# Substitutions in a nanobody against a NusG-like protein

The target is a NusG-like N-terminal domain-containing protein from Bacteroidales.

Target sequence: MADSEEKNQVSWYAMRDFTRPNAKLPAYKLLAQEGLEVFTPMKEQLKIKNGKRIRENVPVLHDLLFVHGLRDDIDPIVTKTQTLQYRYKKGIQRTPITIVEKEMQRFIHVVRTSDRPKYYLPGELTPDMYGNQVRIVGGPLDTFDGKLLKLRGSKKKYLIVELKGLLSVGVEVSPEYITIE

Starting nanobody: QVQLQESGGGLVQAGGSLRLSCAASGRTISNYIMGWYRQAPGKEREFVATIFRDGGTYYADSVKGRFTISRDNAKNTVYLQMNSLKPEDTAVYYCAASNIFADFRLKYPDDALYWGQGTQVTVSS

The two are predicted to dock like this:
């Protein structure tokens, strides 16, 4: 199956959830209940329950989530759960997509510190949509670097942070913190 | 499964202090986002404080500067230090936990996967 060195290392794995959006036990809850660390971007949603309006957090993307752990801990769950699969690298047989620890921590930090992050799937950001390469000096994203998003008619500046091939997030940055590289 | 048990509630005069504890069992909480909620009679359960795995904290506006959330991973316990208590702080206080990391701060009750039984705090004027 996987190489033995892969199973001996804690990593972030990109996963796919085939449950319906309304499922009682979507993969992010299932994996969390098994005691694993899980990351999925969330959004607020307004629902009506028993005639009352309530707000709750739901995944932005139902079918994409990330789990942190050993293959030995995750594989048994995947084996018994028909609606849960690893995402695999293209052109490499049965090799799960992993995210380097530092890259995931940076992505989670950006998501956690932004009030209104905007997410982009692969293909939604084309090369012509990127502006200058910048470094952030000061503020909540101090030391971050990345490309700005080109926006017509807006004075707001958005930094793009990527999990390559999977997901990008755009977050507003105050111009005073931006240093062009 | 994680089980959470609060303690430390009681009756206190306005301006006083209390320290709530939330002991966890079943799993270590070092990888969990932990939080406190409260519910006054006839009101919805409301967010009070969150502590993230990395030690970052977040508070409701109504308690900022008066309440401090902290954790002791060696004791598998979370604390809420409540100072300068007011009658409007009277409520049942609940400990909550999640190991789903996202941009939420246990802001809504449905964000929590695990709940304690609650401890009563009553602040007399």
């Amino acid at each position: 199956m996987a190489d033995s060195e892969e199973k001996n290392q804690v990593s972030w794995y990109a996963m796919r959830d085939f449950t319906r959006p309304n499922a009682k036990l979507p993969a992010y809850k299932l994996l969390a209940q098994e005691g694993l660390e899980v990351f999925t971007p969330m959004k607020e949603q307004l629902k009506i329950k028993n005639g009352k309006r309530i707000r709750e957090n739901v995944p932005v993307l139902h079918d994409l989530l990330f789990v942190h752990g050993l293959r030995d801990d995750i594989d048994p769950i995947v084996t018994k759960t028909q609606t849960l699969q690893y995402r695999y690298k293209k052109g490499i047989q049965r090799t799960p997509i992993t995210i380097v620890e530092k890259e995931m921590q940076r992505f989670i930090h950006v998501v956690r510190t932004s009030d209104r992050p905007k997410y982009y799937l692969p293909g939604e950001l084309t090369p012509d949509m990127y502006g200058n390469q910048v470094r952030i000096v000061g503020g909540p994203l101090d030391t971050f670097d990345g490309k700005l998003l080109k926006l017509r008619g807006s004075k707001k500046k958005y930094l793009i942070v990527e999990l390559k091939g999977l997901l990008s997030v755009g977050v507003e940055v105050s111009p005073e913190y931006i240093t062009i590289e | 499964q994680v089980q959470l048990q609060e303690s430390g509630g009681g009756l206190v005069q306005a301006g006083g202090s209390l320290r709530l504890s939330c002991a966890a069992s079943g799993r270590t909480i070092s990888n969990y986002i932990m939080g406190w909620y409260r519910q006054a009679p006839g009101k919805e359960r409301e967010f009070v404080a969150t502590i993230f795995r990395d030690g970052g904290t977040y508070y409701a506006d109504s308690v900022k500067g008066r309440f401090t959330i902290s954790r002791d991973n060696a004791k598998n316990t979370v604390y809420l230090q409540m100072n300068s208590l007011k009658p409007e702080d009277t409520a049942v206080y609940y400990c909550a936990a999640s190991n789903i990391f996202a941009d939420f701060r246990l802001k809504y009750p449905d964000d929590a996967l695990y709940w304690g039984q609650g401890t009563q705090v009553t602040v007399s004027s």

The site centres on a target loop running from Gly35 to Pro41, which pairs backbone to backbone with the nanobody's third binding loop, CDR3. Around this pairing lie target Tyr28, Ala32 and Met42, which offer packing surfaces, and the charged target residues Glu37, Glu44, Glu56 and Arg112.

All structures and binding outcomes here are computed, and none comes from an experiment. Numbering is sequential along each chain, not an antibody scheme, and residues belong to the binder unless assigned to the target. Each trial modifies the parent sequence, the best design so far.

## Trial 1: p.Asp110Gly

Problem: What follows from removing this acidic side chain in CDR3?

Solution: Predicted affinity is higher, and the substitution is kept. Asp110 sits near target Glu56, whereas glycine makes no lasting contact. The gain probably comes from relieving repulsion between negative charges.

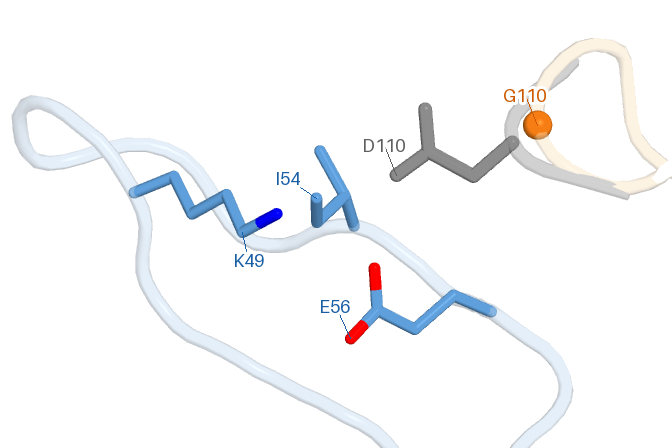
p.Asp110Gly, with the old side chain gray, the new residue orange, and target Lys49, Ile54 and Glu56 blue. Dashes in these pictures mark polar contacts in a single prediction; the text counts only contacts that most of the models share.

## Trial 2: p.Arg53His, p.Lys107Ile, p.Tyr108Gln

Problem: How does the design fare with one CDR2 and two CDR3 substitutions?

Solution: Predicted affinity is far lower, so the parent sequence stays. In it, Arg53 forms a salt bridge with target Glu37, and Lys107 with target Glu44. Tyr108 hydrogen-bonds to that same Glu44 and lies across target residues 55–57. The variant cannot be placed reliably, so losing these interactions is only a plausible cause.

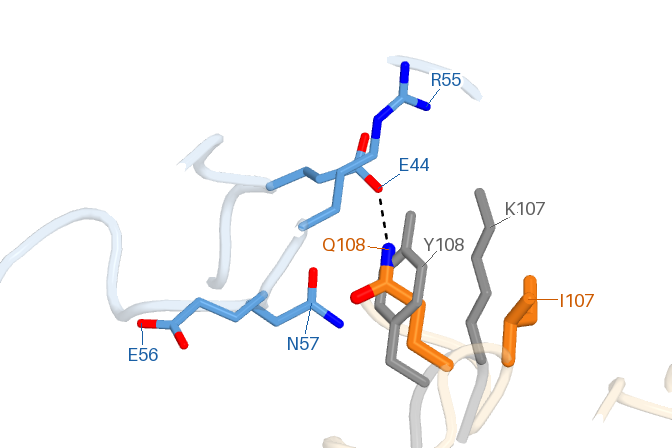
p.Tyr108Gln and p.Lys107Ile with target Glu44, Arg55, Glu56 and Asn57.

## Trial 3: p.Arg27Tyr, p.Tyr114Phe

Problem: What if CDR1 gains a ring while CDR3 loses a hydroxyl?

Solution: The pair is predicted to impair binding and is dropped. Arg27 hydrogen-bonds to the backbone of target Glu34 and rests on target Gly35, while Tyr114 grazes target Ala32 and Gln33. Neither replacement holds a contact, and Asn31 leaves target Glu37. Losing arginine may matter more, but it is not tested alone.

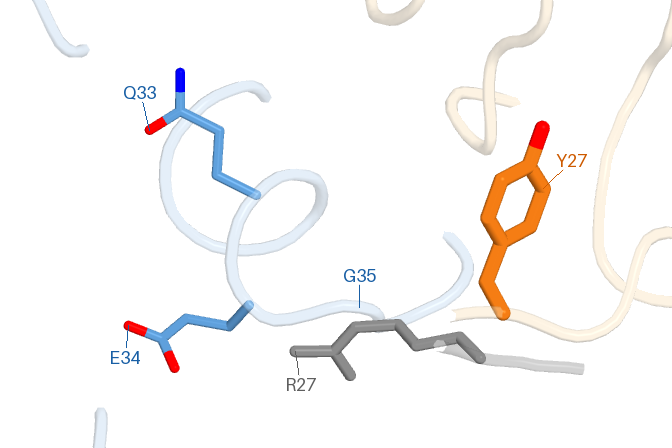
p.Arg27Tyr with target Gln33, Glu34 and Gly35.

## Trial 4: p.Arg27Lys, p.Asn99Pro, p.Phe104Ile

Problem: How do lysine in CDR1 and proline and isoleucine in CDR3 perform?

Solution: Predicted binding falls sharply, and the parent sequence stands. Asn99 hydrogen-bonds to the backbones of target Ala32 and Leu36, and its own backbone pairs with target Val38. Proline lacks an amide hydrogen and could disrupt this arrangement. Arg27's contacts are also at stake, while Phe104 has no stable ones in this parent. Without a trustworthy pose, the cause remains uncertain.

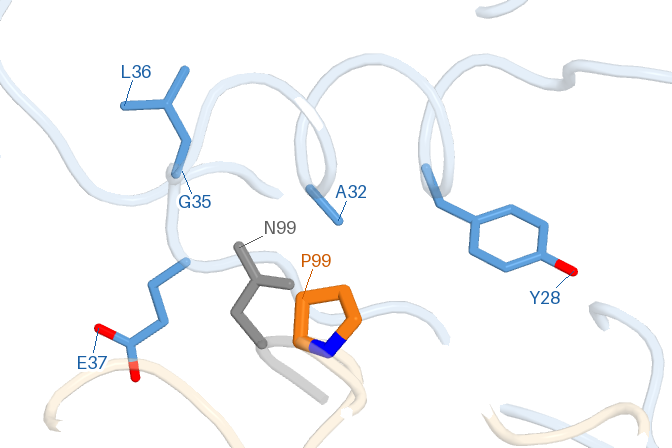
p.Asn99Pro with target Tyr28, Ala32 and Leu36.

## Trial 5: p.Asn99Trp

Problem: What does a large aromatic residue do at this CDR3 position?

Solution: It lowers predicted affinity and is discarded. Tryptophan lies against target Ala32, Gly35 and Leu36 but loses Asn99's hydrogen bonds, including the pairing with target Val38. Packing seems a poor substitute for satisfying these polar backbone groups.

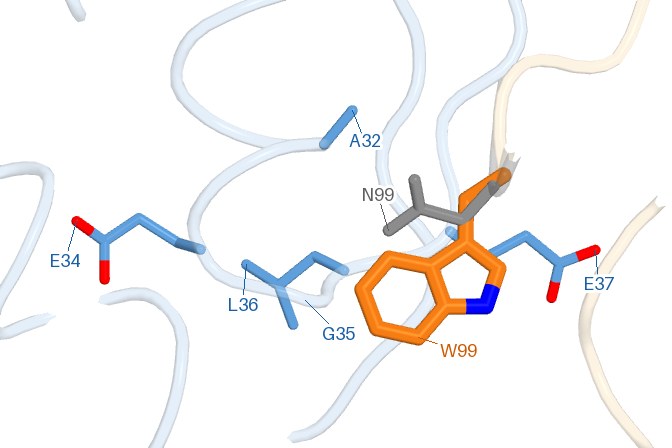
p.Asn99Trp with target Ala32, Gly35 and Leu36.

## Trial 6: p.Arg53His

Problem: What does this CDR2 substitution do alone?

Solution: Predicted affinity is about the same, and the parent sequence is retained. The salt bridge to target Glu37 gives way to a glancing contact with target Gln105. That bridge appears dispensable, which points to the CDR3 substitutions, or the combination, in trial 2.

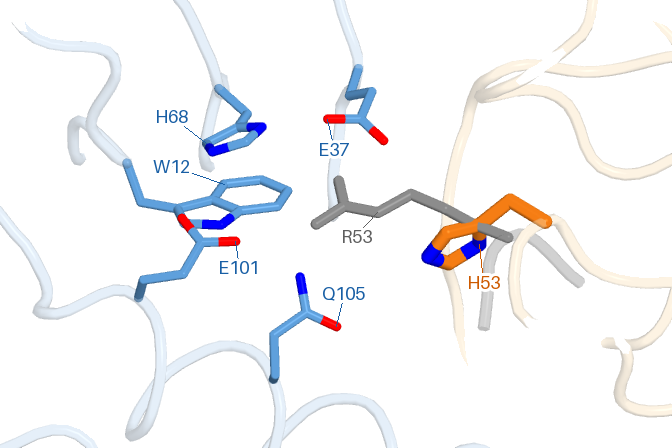
p.Arg53His with target Trp12, Glu37 and Gln105.

## Trial 7: p.Asp103Leu

Problem: How does exchanging this CDR3 acid for a hydrophobic residue turn out?

Solution: Binding is predicted to weaken, so Asp103 stays. Aspartate has no persistent contact here, whereas leucine meets target Met42 and Ala102 gains packing against target Pro41. These added contacts do not explain the loss.

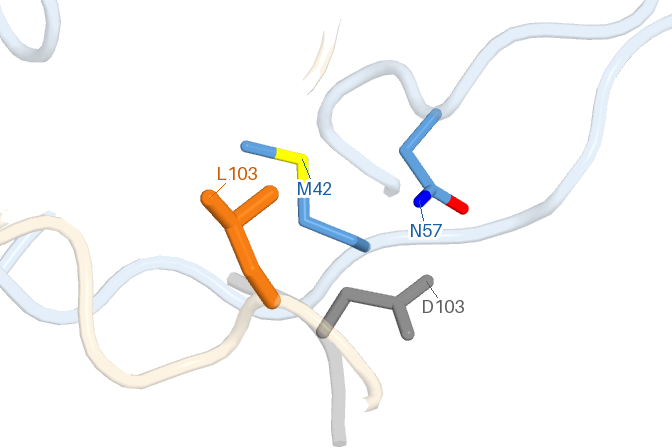
p.Asp103Leu with target Met42 and Asn57.

## Trial 8: p.Asn31His, p.Phe104Tyr

Problem: What comes of placing polar rings in CDR1 and CDR3?

Solution: Predicted binding is essentially unchanged, and neither is adopted. His31 preserves the packing against target Glu37 and adds a hydrogen bond to the backbone of target Gly35. Neither ring at 104 engages the target consistently. An extra hydrogen bond need not bring a gain.

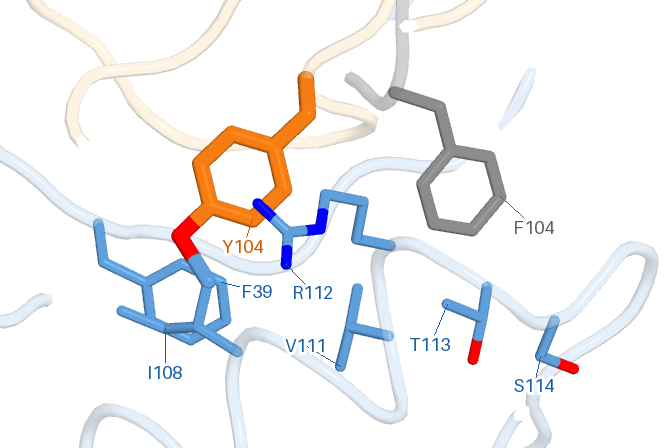
p.Phe104Tyr with target Phe39, Val111 and Arg112.

## Trial 9: p.Arg53Leu, p.Ile100Phe

Problem: What if CDR2 loses a charge and CDR3 gains bulk?

Solution: This is predicted to impair binding severely, and both are dropped. In the parent sequence, Ile100 fits against target Tyr28 and Ala32, and Arg53 pairs with target Glu37. Since position 53 tolerates histidine, crowding by Phe100 is a reasonable suspicion, but the variant has no dependable pose and Leu53 may contribute.

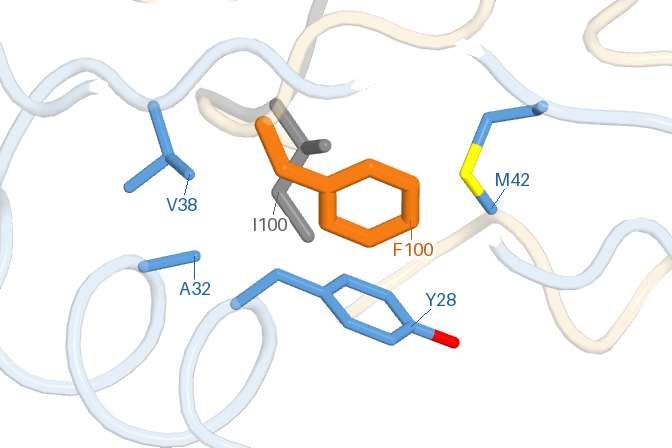
p.Ile100Phe with target Tyr28, Ala32 and Val38.

## Trial 10: p.Phe52Leu, p.Asp111Ser

Problem: How do smaller side chains in CDR2 and CDR3 fare?

Solution: Predicted affinity is lower, leaving the parent sequence in place. Leu52 still touches target Arg112, and Ser111 keeps the hydrogen bond to target Asn57 but not the packing. That loss, or removing an aromatic ring beside a cation, may outweigh Ala102's new contacts with target Phe39 and Thr40.

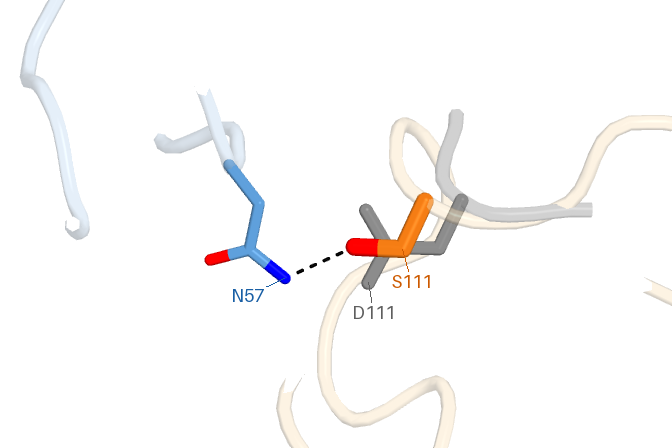
p.Asp111Ser with target Asn57.

## Trial 11: p.Phe101Leu, p.Leu113Val

Problem: What is the effect of trimming two hydrophobic CDR3 residues?

Solution: Together they are predicted to improve binding, and both are kept. Leu101 trades target Phe39 and Ile108 for target Trp12, retaining contact with target Glu37 and backbone pairing with target Val38. Val113 settles against target Ala32, which Leu113 only brushes. Tyr32 and Tyr114 gain hydrogen bonds to the target backbone, although Arg53 loses its salt bridge. Smaller side chains may let the loops seat better.

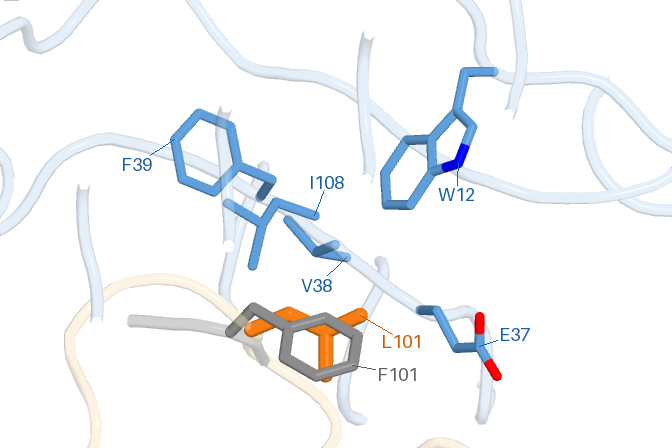
p.Phe101Leu with target Trp12, Glu37, Phe39 and Ile108.

## Trial 12: p.Phe52Glu, p.Ile100Trp, p.Leu101Glu

Problem: What happens with two acids and a tryptophan across CDR2 and CDR3?

Solution: Predicted affinity drops steeply, and all three are rejected. In the parent sequence, Phe52 contacts target Arg112, Ile100 target Tyr28 and Ala32, and Leu101 target Trp12 and Glu37. Glu101 might repel that glutamate and Trp100 might be too large, but the variant's placement is too uncertain to tell.

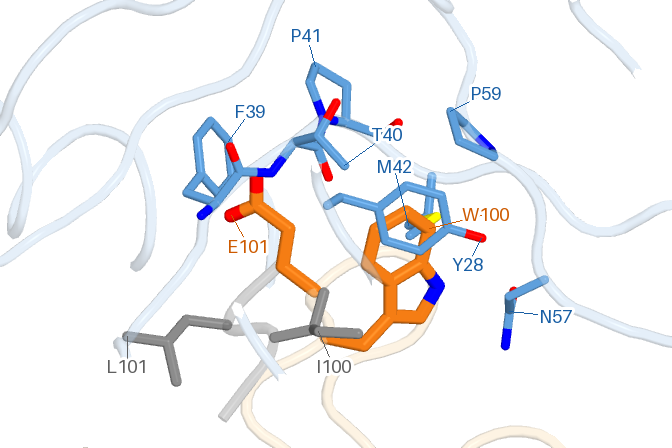
p.Leu101Glu and p.Ile100Trp overlaid on the parent's pose, with target Tyr28, Phe39 and Met42.

## Trial 13: p.Ala102Ser, p.Gly110Asn

Problem: How do two small, neutral polar side chains in CDR3 affect the design?

Solution: Predicted affinity rises, and both join the parent sequence. Ser102 keeps alanine's contact with target Met42 and adds a hydrogen bond to the backbone of target Thr40. Asn110 just reaches target Glu56 without restoring a negative charge, and Asp103 now meets target Arg112. The serine bond is a plausible contributor, though not isolated.

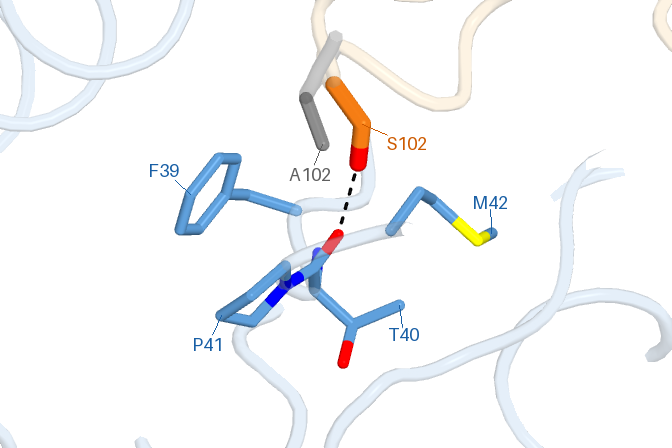
p.Ala102Ser with target Thr40, Pro41 and Met42.

## Trial 14: p.Arg27Asn, p.Asp54Trp

Problem: What results from replacing a charged residue in each of CDR1 and CDR2?

Solution: Much weaker binding is predicted, so neither is kept. Asn27 loses the hydrogen bond to target Glu34 and scarcely reaches target Gly35. Trp54 replaces a salt bridge to target Arg112 with packing. Asn31 and Tyr32 also lose their hydrogen bonds, suggesting that CDR1 loosens, despite contacts gained by Arg53, Tyr108 and Asp111.

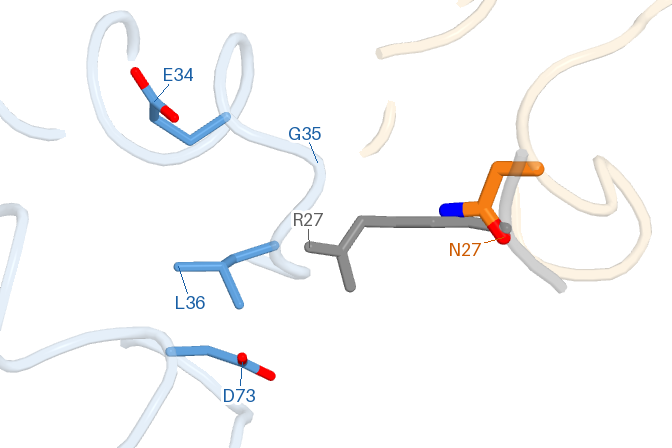
p.Arg27Asn with target Glu34, Gly35 and Leu36.

## Trial 15: p.Asn31Arg, p.Ile33Asp, p.Phe52Arg

Problem: What do three new charges across CDR1 and CDR2 do?

Solution: Predicted affinity is higher, and all three are kept. Arg31 turns a hydrogen bond with target Glu37 into a salt bridge, and Arg53 regains its own. Asp33 bridges to target Arg112, where isoleucine had no regular partner. Arg52 retains packing against that arginine and hydrogen-bonds to its backbone despite their like charges. Ser102 also bonds to it, while Asp54 and Asp103 let go, and Tyr32 loses its bond to target Gly35. The new charge pairs plausibly outweigh these costs.

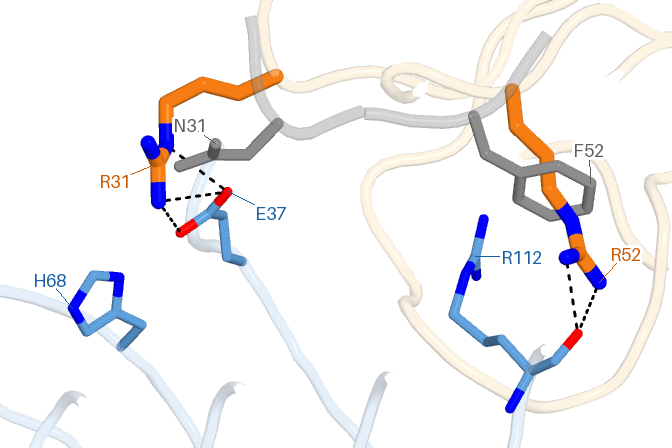
p.Asn31Arg and p.Phe52Arg with target Glu37, His68 and Arg112.

## What the target wants from a binder

The best design carries p.Asn31Arg, p.Ile33Asp, p.Phe52Arg, p.Phe101Leu, p.Ala102Ser, p.Asp110Asn and p.Leu113Val. Its predicted binding is far better than the starting nanobody's, and its interface is modelled with confidence.

Final sequence: QVQLQESGGGLVQAGGSLRLSCAASGRTISRYDMGWYRQAPGKEREFVATIRRDGGTYYADSVKGRFTISRDNAKNTVYLQMNSLKPEDTAVYYCAASNILSDFRLKYPNDAVYWGQGTQVTVSS

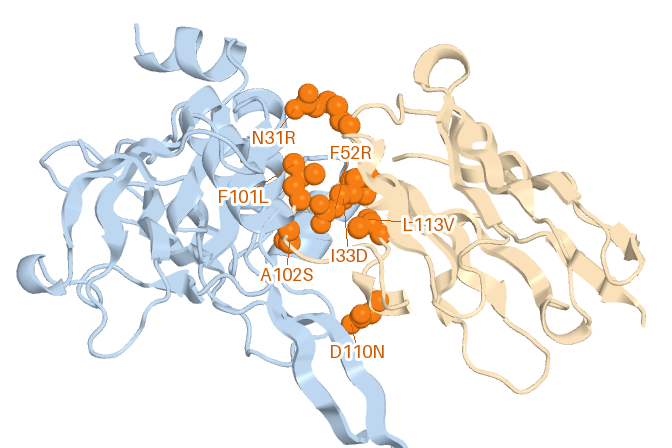
The final complex, with the target pale blue, the binder pale orange and the substituted side chains as orange spheres.

The predictions favor a CDR3 that satisfies the target's backbone through Asn99, Ser102 and main-chain pairing with target Val38. They favor moderately sized hydrophobic residues at 100, 101 and 113, and a neutral residue at 110, near target Glu56.

Around this core, they favor complementary charges: Arg31 for target Glu37, an acid at 33 or 54 for target Arg112, and Lys107, supported by Tyr108, for target Glu44. Arg27 also seems worth keeping. Most of these preferences rest on combined substitutions.

The predictions disfavor tryptophan at 99 and leucine at 103, each tested alone. With less certainty, they also argue against proline at 99, large rings at 100 and an acid at 101.